# Sequential redesign of a minibinder against a GOLD domain-containing protein

The target is a GOLD domain-containing protein from Nematocera.

Target sequence: MFRLAPNTQKCLRDEMQGNQIVAGEYEITNAPGQKIDYVVRDTKGHILAQKEDISKGKFSFTSEVYDTFEICFISQVPPSYRGIEQEVALDVKKGIETKSYEGVSQIFVDF

Starting design, a minibinder: SNKRLIIKYMKELDELFQKVSKLVKGEDKKLVRKLRENIFIVLVFGFKGDDADEEVKEIRRLMREFFRRFENSKNPEIRRLAKEIKKTGKKIPQ

In silico complex, binder last:
């Protein structure tokens, strides 16, 4: 969890192996009148994932080759607003784990 | 417990999906990537709240499309991998 001041951005960097899946789950402090976007880029500037005006959600991406990536959260506050600091909760996973055993088999019931 | 078996078979499934991904291009590769990503999200963050049925429905929709495209593929290796994916999925304990 980290704090994000109005009209600033914060970025987190990490690496991924080829064909590895990276997934993130985020939750943002509600702040009517201002928004946060996220963008994930590789070292070459390619966008791996992005979404505007987020509150709570998940994202994922893969790469065919080893790469490094940068996850940026960008605060956007209109010029007429002073804005508030928002908290960003982010959880990033790069390996297979399970939070619960229940229901996993349902993915494959019909097959 | 079943946690160890679930992790084992889910890793095996992902390896099989990766092999299919290496043999296909374009929209077929995008389908495999999307399926791998959606399954991974559910595994690492779990099923949550009232949306559990919708998440399962979406993954099942993607799985049906996967088998529709690949189970009878002209490529015999893709056909073999699709059959192995189905077989491995049946091993997942409840």
């Amino acid at each position: 969890m980290f704090r994000l001041a109005p009209n600033t951005q914060k970025c987190l960097r990490d690496e991924m192996q080829g064909n590895q899946i990276v997934a993130g789950e985020y939750e943002i402090t509600n702040a009517p009148g201002q928004k946060i976007d996220y963008v994930v880029r590789d070292t070459k500037g390619h966008i791996l994932a992005q979404k505007e005006d987020i509150s709570k959600g998940k994202f994922s991406f893969t790469s065919e080759v080893y790469d490094t990536f940068e996850i940026c959260f960008i605060s956007q506050v209109p010029p007429s607003y002073r804005g508030i600091e928002q908290e960003v909760a982010l959880d990033v996973k790069k390996g297979i784990e399970t939070k619960s055993y229940e229901g996993v088999s349902q993915i494959f019931v019909d097959f | 417990s079943n946690k160890r078996l679930i992790i084992k078979y889910m890793k095996e499934l992902d390896e099989l999906f990766q092999k299919v991904s290496k043999l296909v291009k374009g929209e077929d590769k995008k389908l495999v990537r999307k399926l791998r990503e959606n399954i991974f999200i559910v595994l690492v963050f779990g099923f949550k709240g009232d949306d559990a049925d919708e998440e399962v429905k979406e993954i099942r929709r993607l799985m049906r499309e996967f088998f529709r495209r690949f189970e009878n593929s002209k490529n015999p290796e893709i056909r073999r991998l699709a059959k192995e994916i189905k077989k491995t999925g049946k091993k997942i304990p409840q």

Structures and outcomes alike are computed, not measured: each binding verdict below is inferred from how well the interface scores in a predicted structure.

## Phe45Trp

The first design carries the single mutation Phe45Trp, and its predicted affinity decreases sharply relative to the parent sequence, here the starting design. Phe45 lies on the binder's second helix, where its ring packs against Ala23, Gly24, Glu25, Lys58, Asp91 and Lys93 of the target. The model cannot settle on a position for the tryptophan, so its contacts are unknown. A likely reason is size: tryptophan is bulkier than phenylalanine, and this closely surrounded site may have no room for it. The parent sequence is retained.

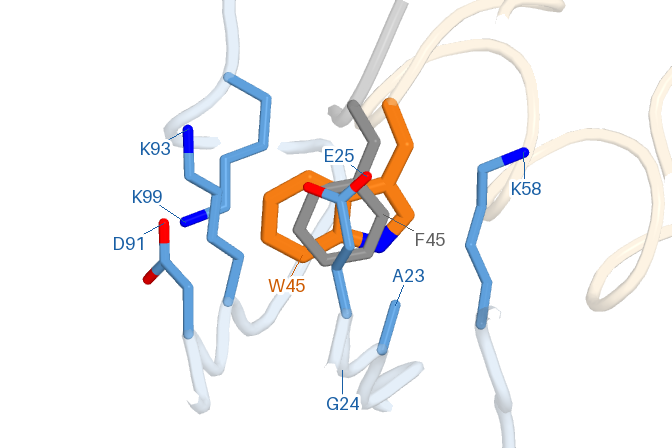
Close-up of Phe45Trp, with the old side chain in gray, the new one in orange and target residues, including Ala23, Gly24, Lys58 and Lys93, in blue. Each close-up shows one of several predicted models, with close polar atoms joined by dashes; the text counts only contacts that most of the models share.

## Arg36Lys/Phe47Gly

Combining Arg36Lys on helix 2 with Phe47Gly in the loop that follows gives a design expected to be a much weaker binder. In the parent sequence, Arg36 hydrogen-bonds to the backbone of target Asn19 and packs on Ile21, while Phe47 packs on Val104 and Ile107. Neither replacement is placed reliably. Lysine keeps the positive charge but not arginine's broad, multiply bonding head group, and glycine has no side chain to pack, so either change could plausibly be costly. Because they are made together, the loss cannot be assigned to one of them, and the parent sequence stands.

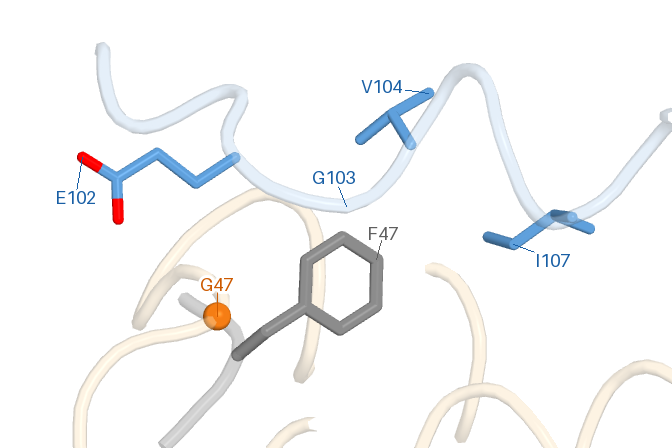
Close-up of Phe47Gly, with target residues Glu102, Gly103, Val104 and Ile107.

## Lys3Val/Lys48Trp

Lys3Val, near the start of helix 1, is paired with Lys48Trp in the loop after helix 2. Predicted affinity decreases. Lys3 packs on target Thr98 and Tyr101; valine keeps only the tyrosine. Lys48 has no steady partner, whereas Trp48 hydrogen-bonds to Glu25 and packs on Glu25, Lys56, Gly57 and Lys58. Elsewhere, however, Glu37 loses its hydrogen bond to Ser60 and Phe47 its packing on Val104. These losses may outweigh what the tryptophan gains, though the pair cannot be separated. The parent sequence does not change.

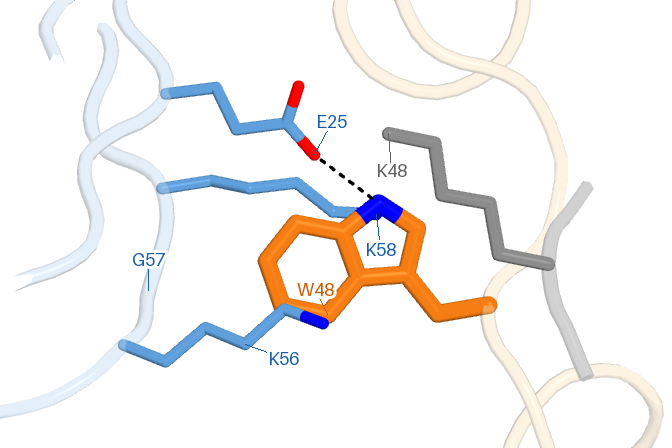
Close-up of Lys48Trp, with target residues Glu25, Lys56, Gly57 and Lys58.

## Phe40Ile/Pro93Asp

This design joins Phe40Ile, on helix 2, to Pro93Asp, in the C-terminal loop, and is expected to be a weaker binder than the parent sequence. Phe40 covers a wide patch of the target: Ile21, Ala23, Lys93, Lys94, Gly95 and Ile96. Pro93 merely grazes Ser105. Both new side chains are modelled without a dependable position. Isoleucine is hydrophobic but smaller than phenylalanine and lacks its flat ring, so it probably covers less of that patch. The contribution of Pro93Asp remains unknown, and neither mutation is carried forward.

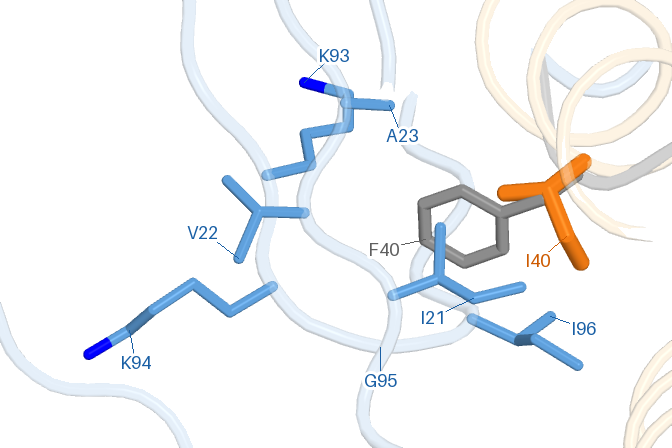
Close-up of Phe40Ile, with target residues including Ile21, Ala23, Lys93, Lys94, Gly95 and Ile96.

## Glu37Ala

With Glu37Ala alone, predicted affinity decreases. Glu37, on helix 2, hydrogen-bonds to Ser60 and to the backbone of Thr62 on the target, and also packs on Ser60 and Phe61. Alanine retains only a marginal contact with Ser60. The model shows gains elsewhere: Asp14 packs on Ile96, Arg33 forms a salt bridge with Glu64, and Leu43 packs on Val104. They do not make up the difference, presumably because alanine can form no side-chain hydrogen bonds. Glu37 therefore stays in the parent sequence.

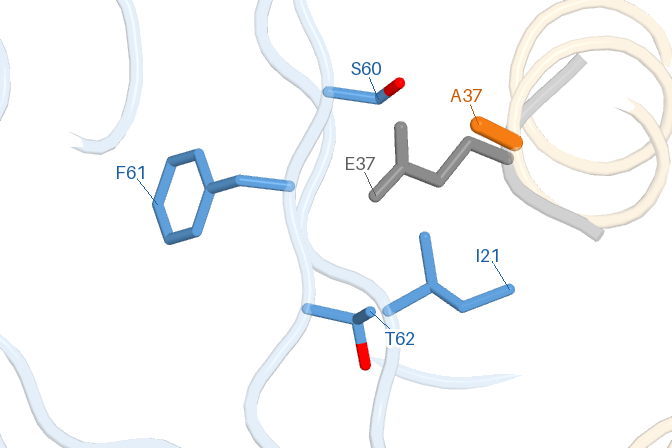
Close-up of Glu37Ala, with target residues Ile21, Ser60, Phe61 and Thr62.

## Lys3Glu

Lys3Glu reverses the charge at position 3 on helix 1, and the resulting design is expected to be a weaker binder. Lysine packs on both Thr98 and Tyr101 of the target; glutamate still reaches Tyr101 but not Thr98. The lost packing may account for some of the decrease, although so small a change in contacts is not a full explanation. The parent sequence keeps Lys3.

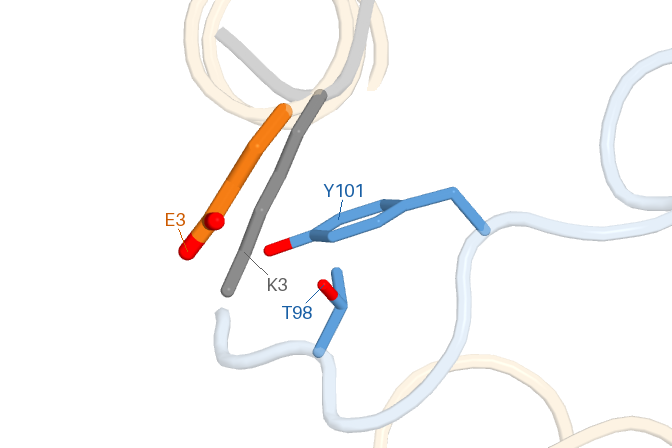
Close-up of Lys3Glu, with target residues Thr98 and Tyr101.

## Lys22Arg/Ile59Leu

Two conservative mutations come together here, Lys22Arg on helix 1 and Ile59Leu on helix 3, and predicted affinity decreases. Lys22 touches target Asn19 only at its edge, and arginine makes no lasting contact at all. Leu59 packs on Ile107 just as Ile59 does. Away from both sites, Met10 no longer packs on Phe108. That lost hydrophobic contact may contribute, but nothing shows which mutation causes it. The design is not adopted.

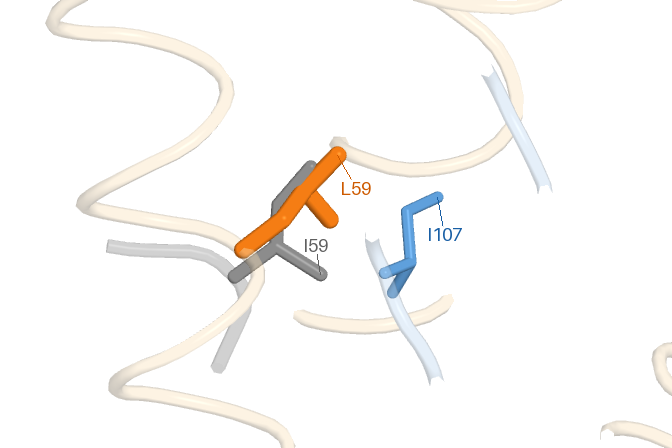
Close-up of Ile59Leu, with target residue Ile107.

## Ile41Tyr/Lys86Phe

Ile41Tyr on helix 2 is tested with Lys86Phe on helix 4, and the design is expected to be a weaker binder than the parent sequence. Ile41 packs on target Lys58 and Ser60, and Lys86 packs on Phe111. The model fixes neither aromatic replacement with confidence. Tyrosine is considerably larger than isoleucine and may not fit where Ile41 sits, but Lys86Phe could be equally responsible. Both positions keep their original residues.

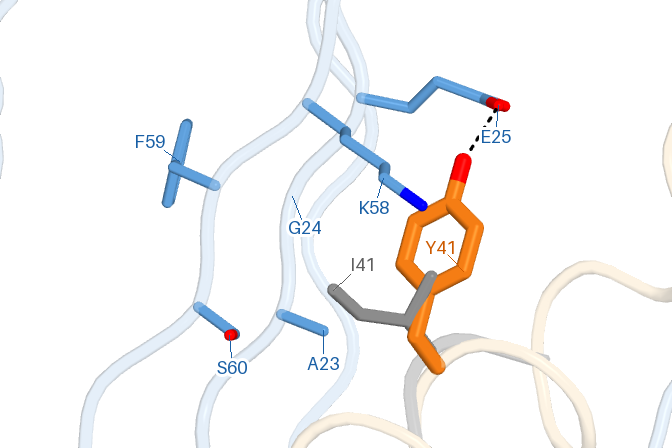
Close-up of Ile41Tyr, with target residues including Lys58, Phe59 and Ser60.

## Asn2Phe/Glu37Asn

Asn2Phe, at the start of helix 1, accompanies Glu37Asn on helix 2. Predicted affinity decreases again. Asn2 has no steady contact with the target, whereas Glu37 supplies the hydrogen bonds to Ser60 and the backbone of Thr62. Neither new side chain is reliably placed. Asparagine is polar but shorter than glutamate and uncharged, so it may fail to replace those bonds. The decrease already predicted for Glu37Ala is consistent with this, without excluding a cost from Phe2. The parent sequence is unchanged.

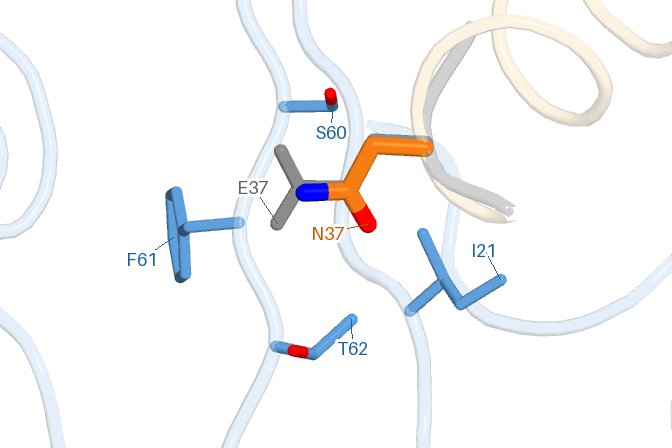
Close-up of Glu37Asn, with target residues Ile21, Ser60, Phe61 and Thr62.

## Ile41Met/Leu43Phe

For Ile41Met/Leu43Phe, both on helix 2, predicted affinity is essentially unchanged. Met41 packs on Lys58 and Ser60 of the target, as Ile41 does, and adds Phe59. Leu43 only skims its neighbors, while Phe43 packs on Ile96, Ser100 and Val104, and its backbone hydrogen-bonds with that of Tyr101. Met10 also gains packing on Val104, and Arg60 a hydrogen bond to the backbone of Val109; Phe47 exchanges Val104 for Gln106. Why these additions bring no predicted benefit is not evident from the contacts. With no improvement, the parent sequence remains in place.

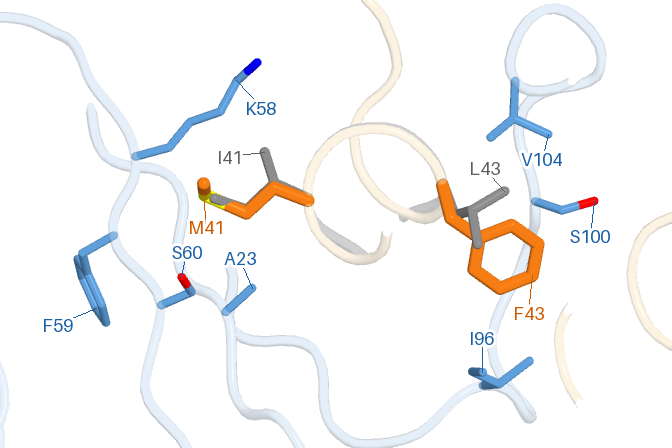
Close-up of Leu43Phe and Ile41Met, with target residues including Lys58, Phe59, Ser60, Ile96, Ser100 and Val104.

## Phe40Met/Pro93Tyr

Position 40 is revisited with Phe40Met, alongside Pro93Tyr in the C-terminal loop. The design is expected to be a weaker binder. Met40 touches the same target residues as Phe40, and Tyr93 newly packs on Phe108 and Val109. Asp14, Phe47 and Arg60 gain packing on Ile96, Glu102 and Ile107, respectively. Against this, Glu37 loses its hydrogen bond to Ser60 and Ile92 its packing on Ser105. Methionine is flexible and has no aromatic ring, so it may fill the patch less well despite the matching contacts; Pro93Tyr cannot be ruled out as the cause. The parent sequence is kept.

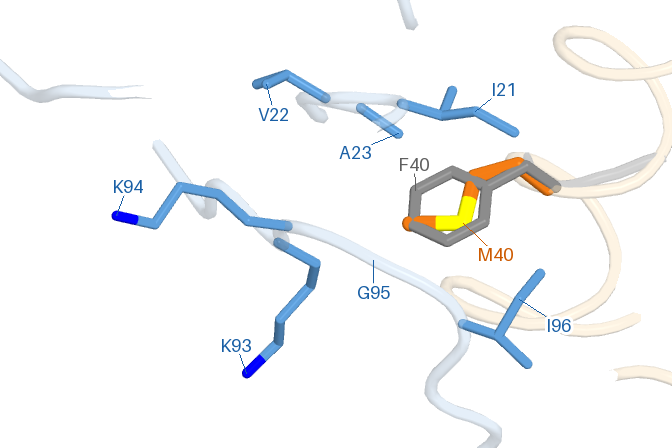
Close-up of Phe40Met, with target residues including Ile21, Ala23, Lys93, Lys94, Gly95 and Ile96.

## Ile41Gln

Ile41Gln is a single mutation on helix 2, and with it predicted affinity increases. Ile41 packs on target Lys58 and Ser60. Gln41 gives up Lys58 but hydrogen-bonds to Ser60 while still packing on it. Asp14 also gains packing on Ile96, Leu43 on Val104 and Arg60 on Ile107. A polar side chain beside the polar serine is a plausible source of the improvement. This design becomes the new parent sequence, so the designs that follow carry Gln41.

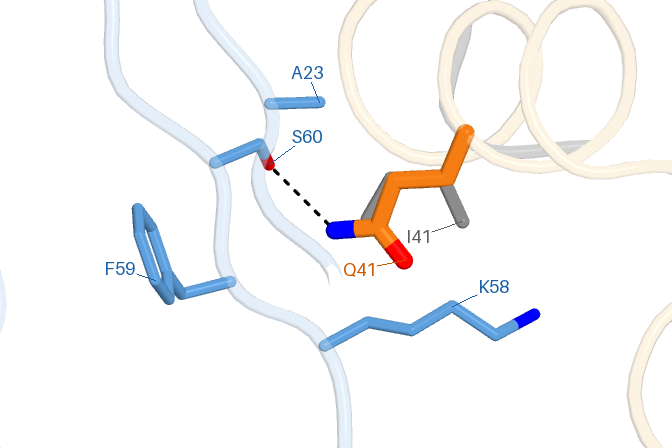
Close-up of Ile41Gln, with target residues including Lys58, Phe59 and Ser60.

## Val44Gln

One turn further along helix 2, Val44Gln is made on the Gln41 parent, and predicted affinity decreases sharply. Val44 packs on target Lys93 and Glu97. Gln44 keeps Lys93, loses Glu97 and gains a hydrogen bond to the backbone of Gly95; Asp14 no longer packs on Ile96. The new bond evidently does not compensate in the model. Glutamine is larger and more polar than valine, and the cost of burying it here may exceed what the bond returns. Val44 stays.

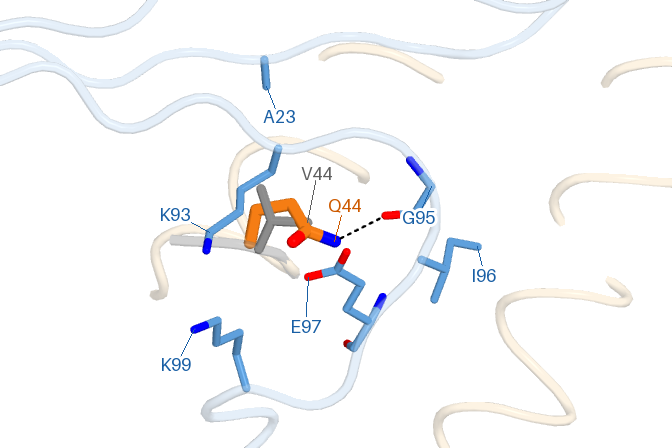
Close-up of Val44Gln, with target residues including Lys93, Gly95, Ile96 and Glu97.

## Phe45His

Phe45His returns to the first position examined, and the design is expected to be a much weaker binder than the parent sequence. Phe45 still packs on Ala23, Gly24, Glu25, Lys58, Asp91 and Lys93 of the target, but the position of histidine is uncertain. Histidine is aromatic, yet smaller and more polar than phenylalanine, so it probably fills this site less well. Together with the result for tryptophan, this suggests that both the size and the hydrophobic character of phenylalanine matter. The parent sequence is unaltered.

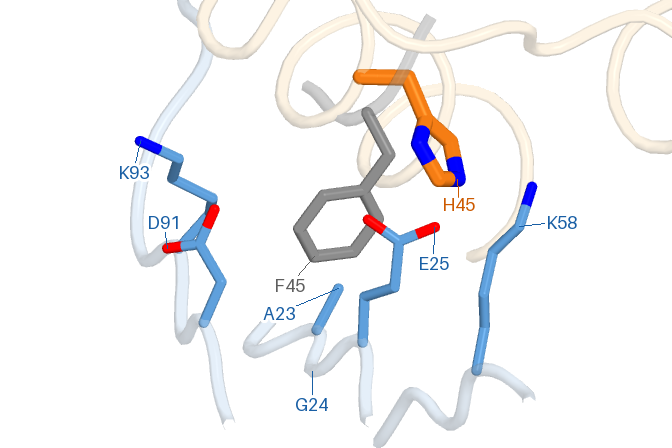
Close-up of Phe45His, with the variant laid onto the earlier design's pose and target residues including Ala23, Gly24, Lys58 and Lys93.

## Lys22Asn

Lys22Asn, on helix 1, is tested alone, and predicted affinity decreases. Lys22 has only a slight contact with target Asn19, which the shorter, uncharged asparagine does not keep. Lys3 gains packing on Thr98, while Arg33 loses its packing on Thr62. The lost edge contact may play a part, but these small shifts explain the result poorly. Lys22 is retained.

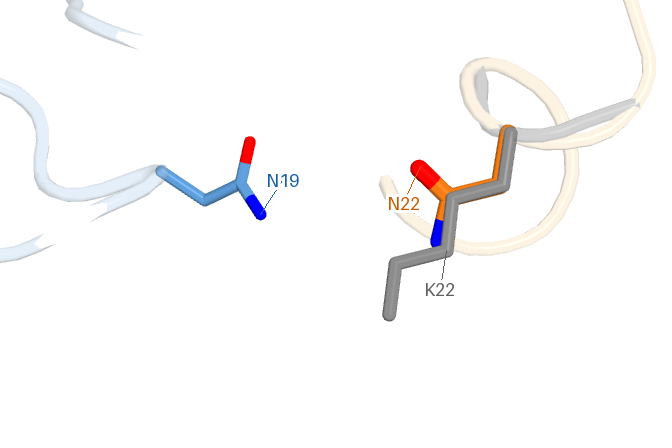
Close-up of Lys22Asn, with target residue Asn19.

## Lys3Glu/Val42Ile

Lys3Glu reappears, now on the Gln41 parent and joined by Val42Ile on helix 2. Predicted affinity decreases sharply. In this parent sequence Lys3 packs on target Tyr101, and Val42 has no steady contact. Neither new side chain has a trustworthy position, so the contacts offer no explanation, and the share of each mutation is unknown. Both are left out.

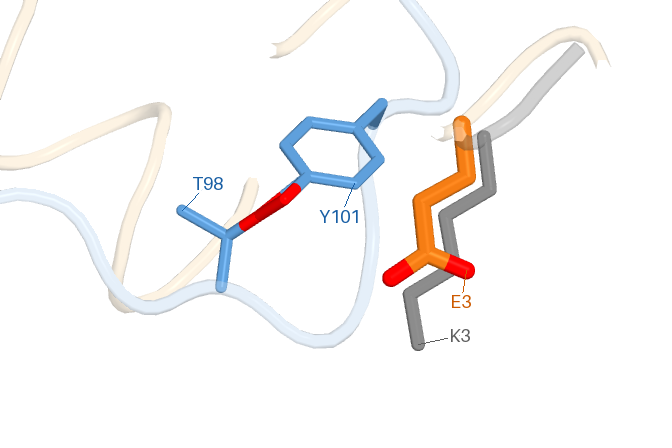
Close-up of Lys3Glu, with target residues Thr98 and Tyr101.

## Lys3Glu/Gln18Ile

Lys3Glu is next combined with Gln18Ile, also on helix 1, and this design is expected to be a stronger binder than the parent sequence. Glu3 gives up the packing on Tyr101 and lies at the margin of target Lys99. Ile18 packs on Asn19, which Gln18 only brushes, and Leu43 gains packing on Ile96. The firmer contact of the hydrophobic isoleucine may help, as may the opposite charges of Glu3 and Lys99, but the pair is not resolved. Both mutations enter the parent sequence, which now carries Glu3, Ile18 and Gln41.

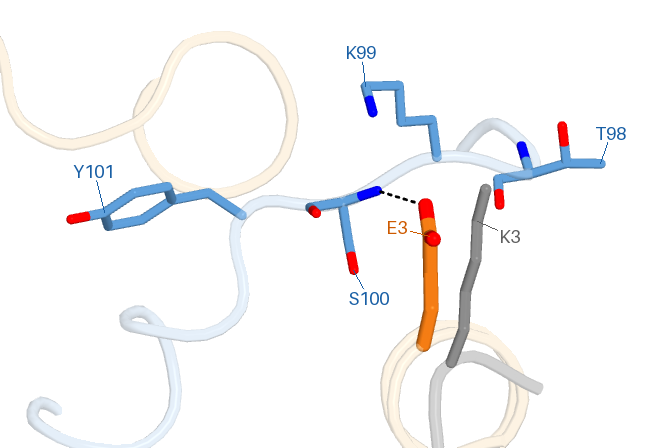
Close-up of Lys3Glu, with target residues Thr98, Lys99, Ser100 and Tyr101.

## Val44Thr/Met63Leu

Val44Thr on helix 2 and Met63Leu on helix 3 are introduced together, and predicted affinity decreases sharply. Thr44 still packs on target Lys93, as Val44 does. Leu63 keeps Phe108 and Phe111 and adds Ile107. The losses lie elsewhere: Met10 leaves Phe108, Glu37 loses its hydrogen bond to Ser60, and Phe40 no longer packs on Lys93. Threonine is close to valine in size but more polar, which may again count against it, although Met63Leu shares the uncertainty. The parent sequence is maintained.

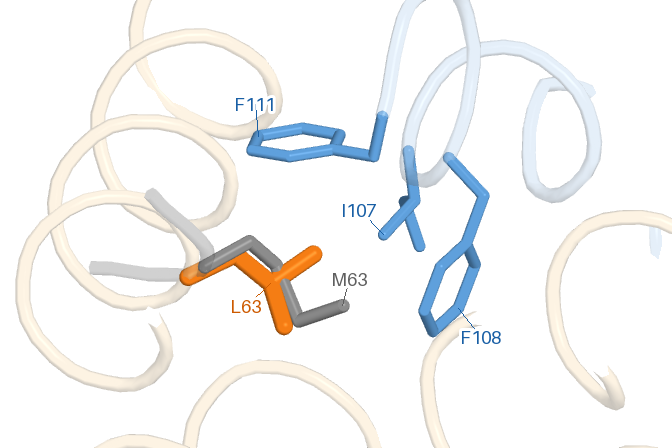
Close-up of Met63Leu, with target residues Ile107, Phe108 and Phe111.

## Gln41Ile/Phe47Gly

Gln41Ile restores the starting residue at position 41, and Phe47Gly is made with it. Predicted affinity increases. Ile41 packs on target Lys58 and Ser60 but forfeits glutamine's hydrogen bond to Ser60. Phe47 packs only on Gly103 in this parent sequence, and Gly47 just grazes Glu102 and Gly103. Several other contacts disappear: the salt bridge from Lys48 to Glu25, the hydrogen bond from Arg60 to the backbone of Val109, and the packing of Met63 on Phe108. The contacts therefore do not explain the gain. One possibility is that a large hydrophobic side chain with so little to pack against is cheaply removed. Both mutations are adopted.

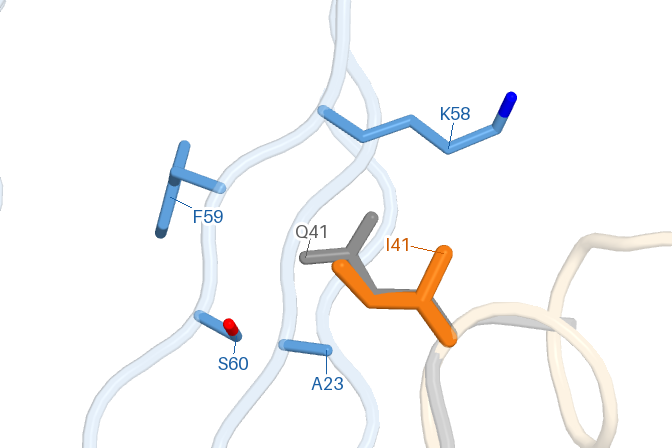
Close-up of Gln41Ile, with target residues including Lys58, Phe59 and Ser60.

## The best design

The last parent sequence is the best design overall. It differs from the starting design by Lys3Glu, Gln18Ile and Phe47Gly, and its predicted affinity is far higher.

Best design: SNERLIIKYMKELDELFIKVSKLVKGEDKKLVRKLRENIFIVLVFGGKGDDADEEVKEIRRLMREFFRRFENSKNPEIRRLAKEIKKTGKKIPQ

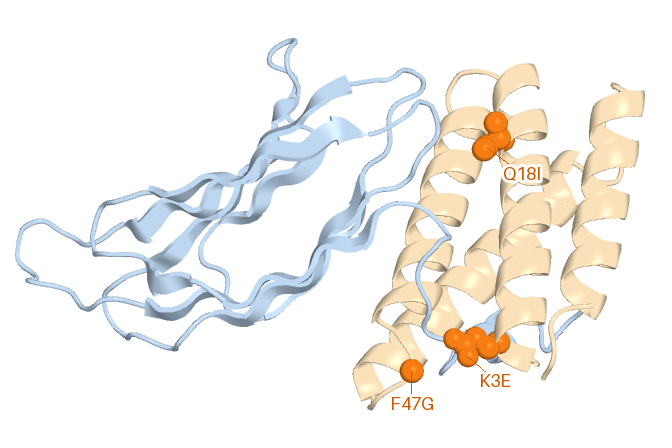
The whole final complex, with the target in pale blue, the binder in pale orange and the side chains that differ from the starting design as orange spheres.

## What this target wants from a binder

The predictions favor a second helix that presents a hydrophobic face with polar residues at its edge. Position 45 has the clearest requirement: phenylalanine, with the larger tryptophan and the more polar histidine both predicted to be much worse. Phenylalanine is also favored at position 40, over the patch from Ile21 to Ile96, though isoleucine and methionine were tested there only alongside changes at Pro93. At position 44 the predictions favor valine; glutamine alone is strongly disfavored, and threonine fares badly in a pair.

At the edge, Glu37 is favored for its hydrogen bonds to the strand and loop at Ser60 and Thr62. Alanine alone weakens the prediction, and asparagine does so in combination. Arg36, which bonds to the backbone of Asn19, is probably worth keeping, but its only replacement was tested together with Phe47Gly. Lys22 is also favored, for reasons the contacts leave unclear.

Other positions depend on context. Position 41 accepts isoleucine or glutamine, each part of a predicted improvement in its own background, while tyrosine appears only in a weaker pair. Glu3 is unfavorable alone in the starting design but belongs to a favorable pair with Ile18. Gly47 occurs in one much weaker pair and one stronger pair, so its own effect is unresolved.

The target's C-terminal segment, with Ile107, Phe108 and Phe111, offers a hydrophobic surface that the best design meets with Met10, Leu13, Ile59, Met63 and Phe67. Nearby Asp110 suits positive charge, supplied by Arg60 and Arg64. Overall, the predictions advise against polar or oversized replacements in the center of helix 2, and against judging a mutation by its new contacts alone: several designs gain contacts and are still predicted to bind more weakly.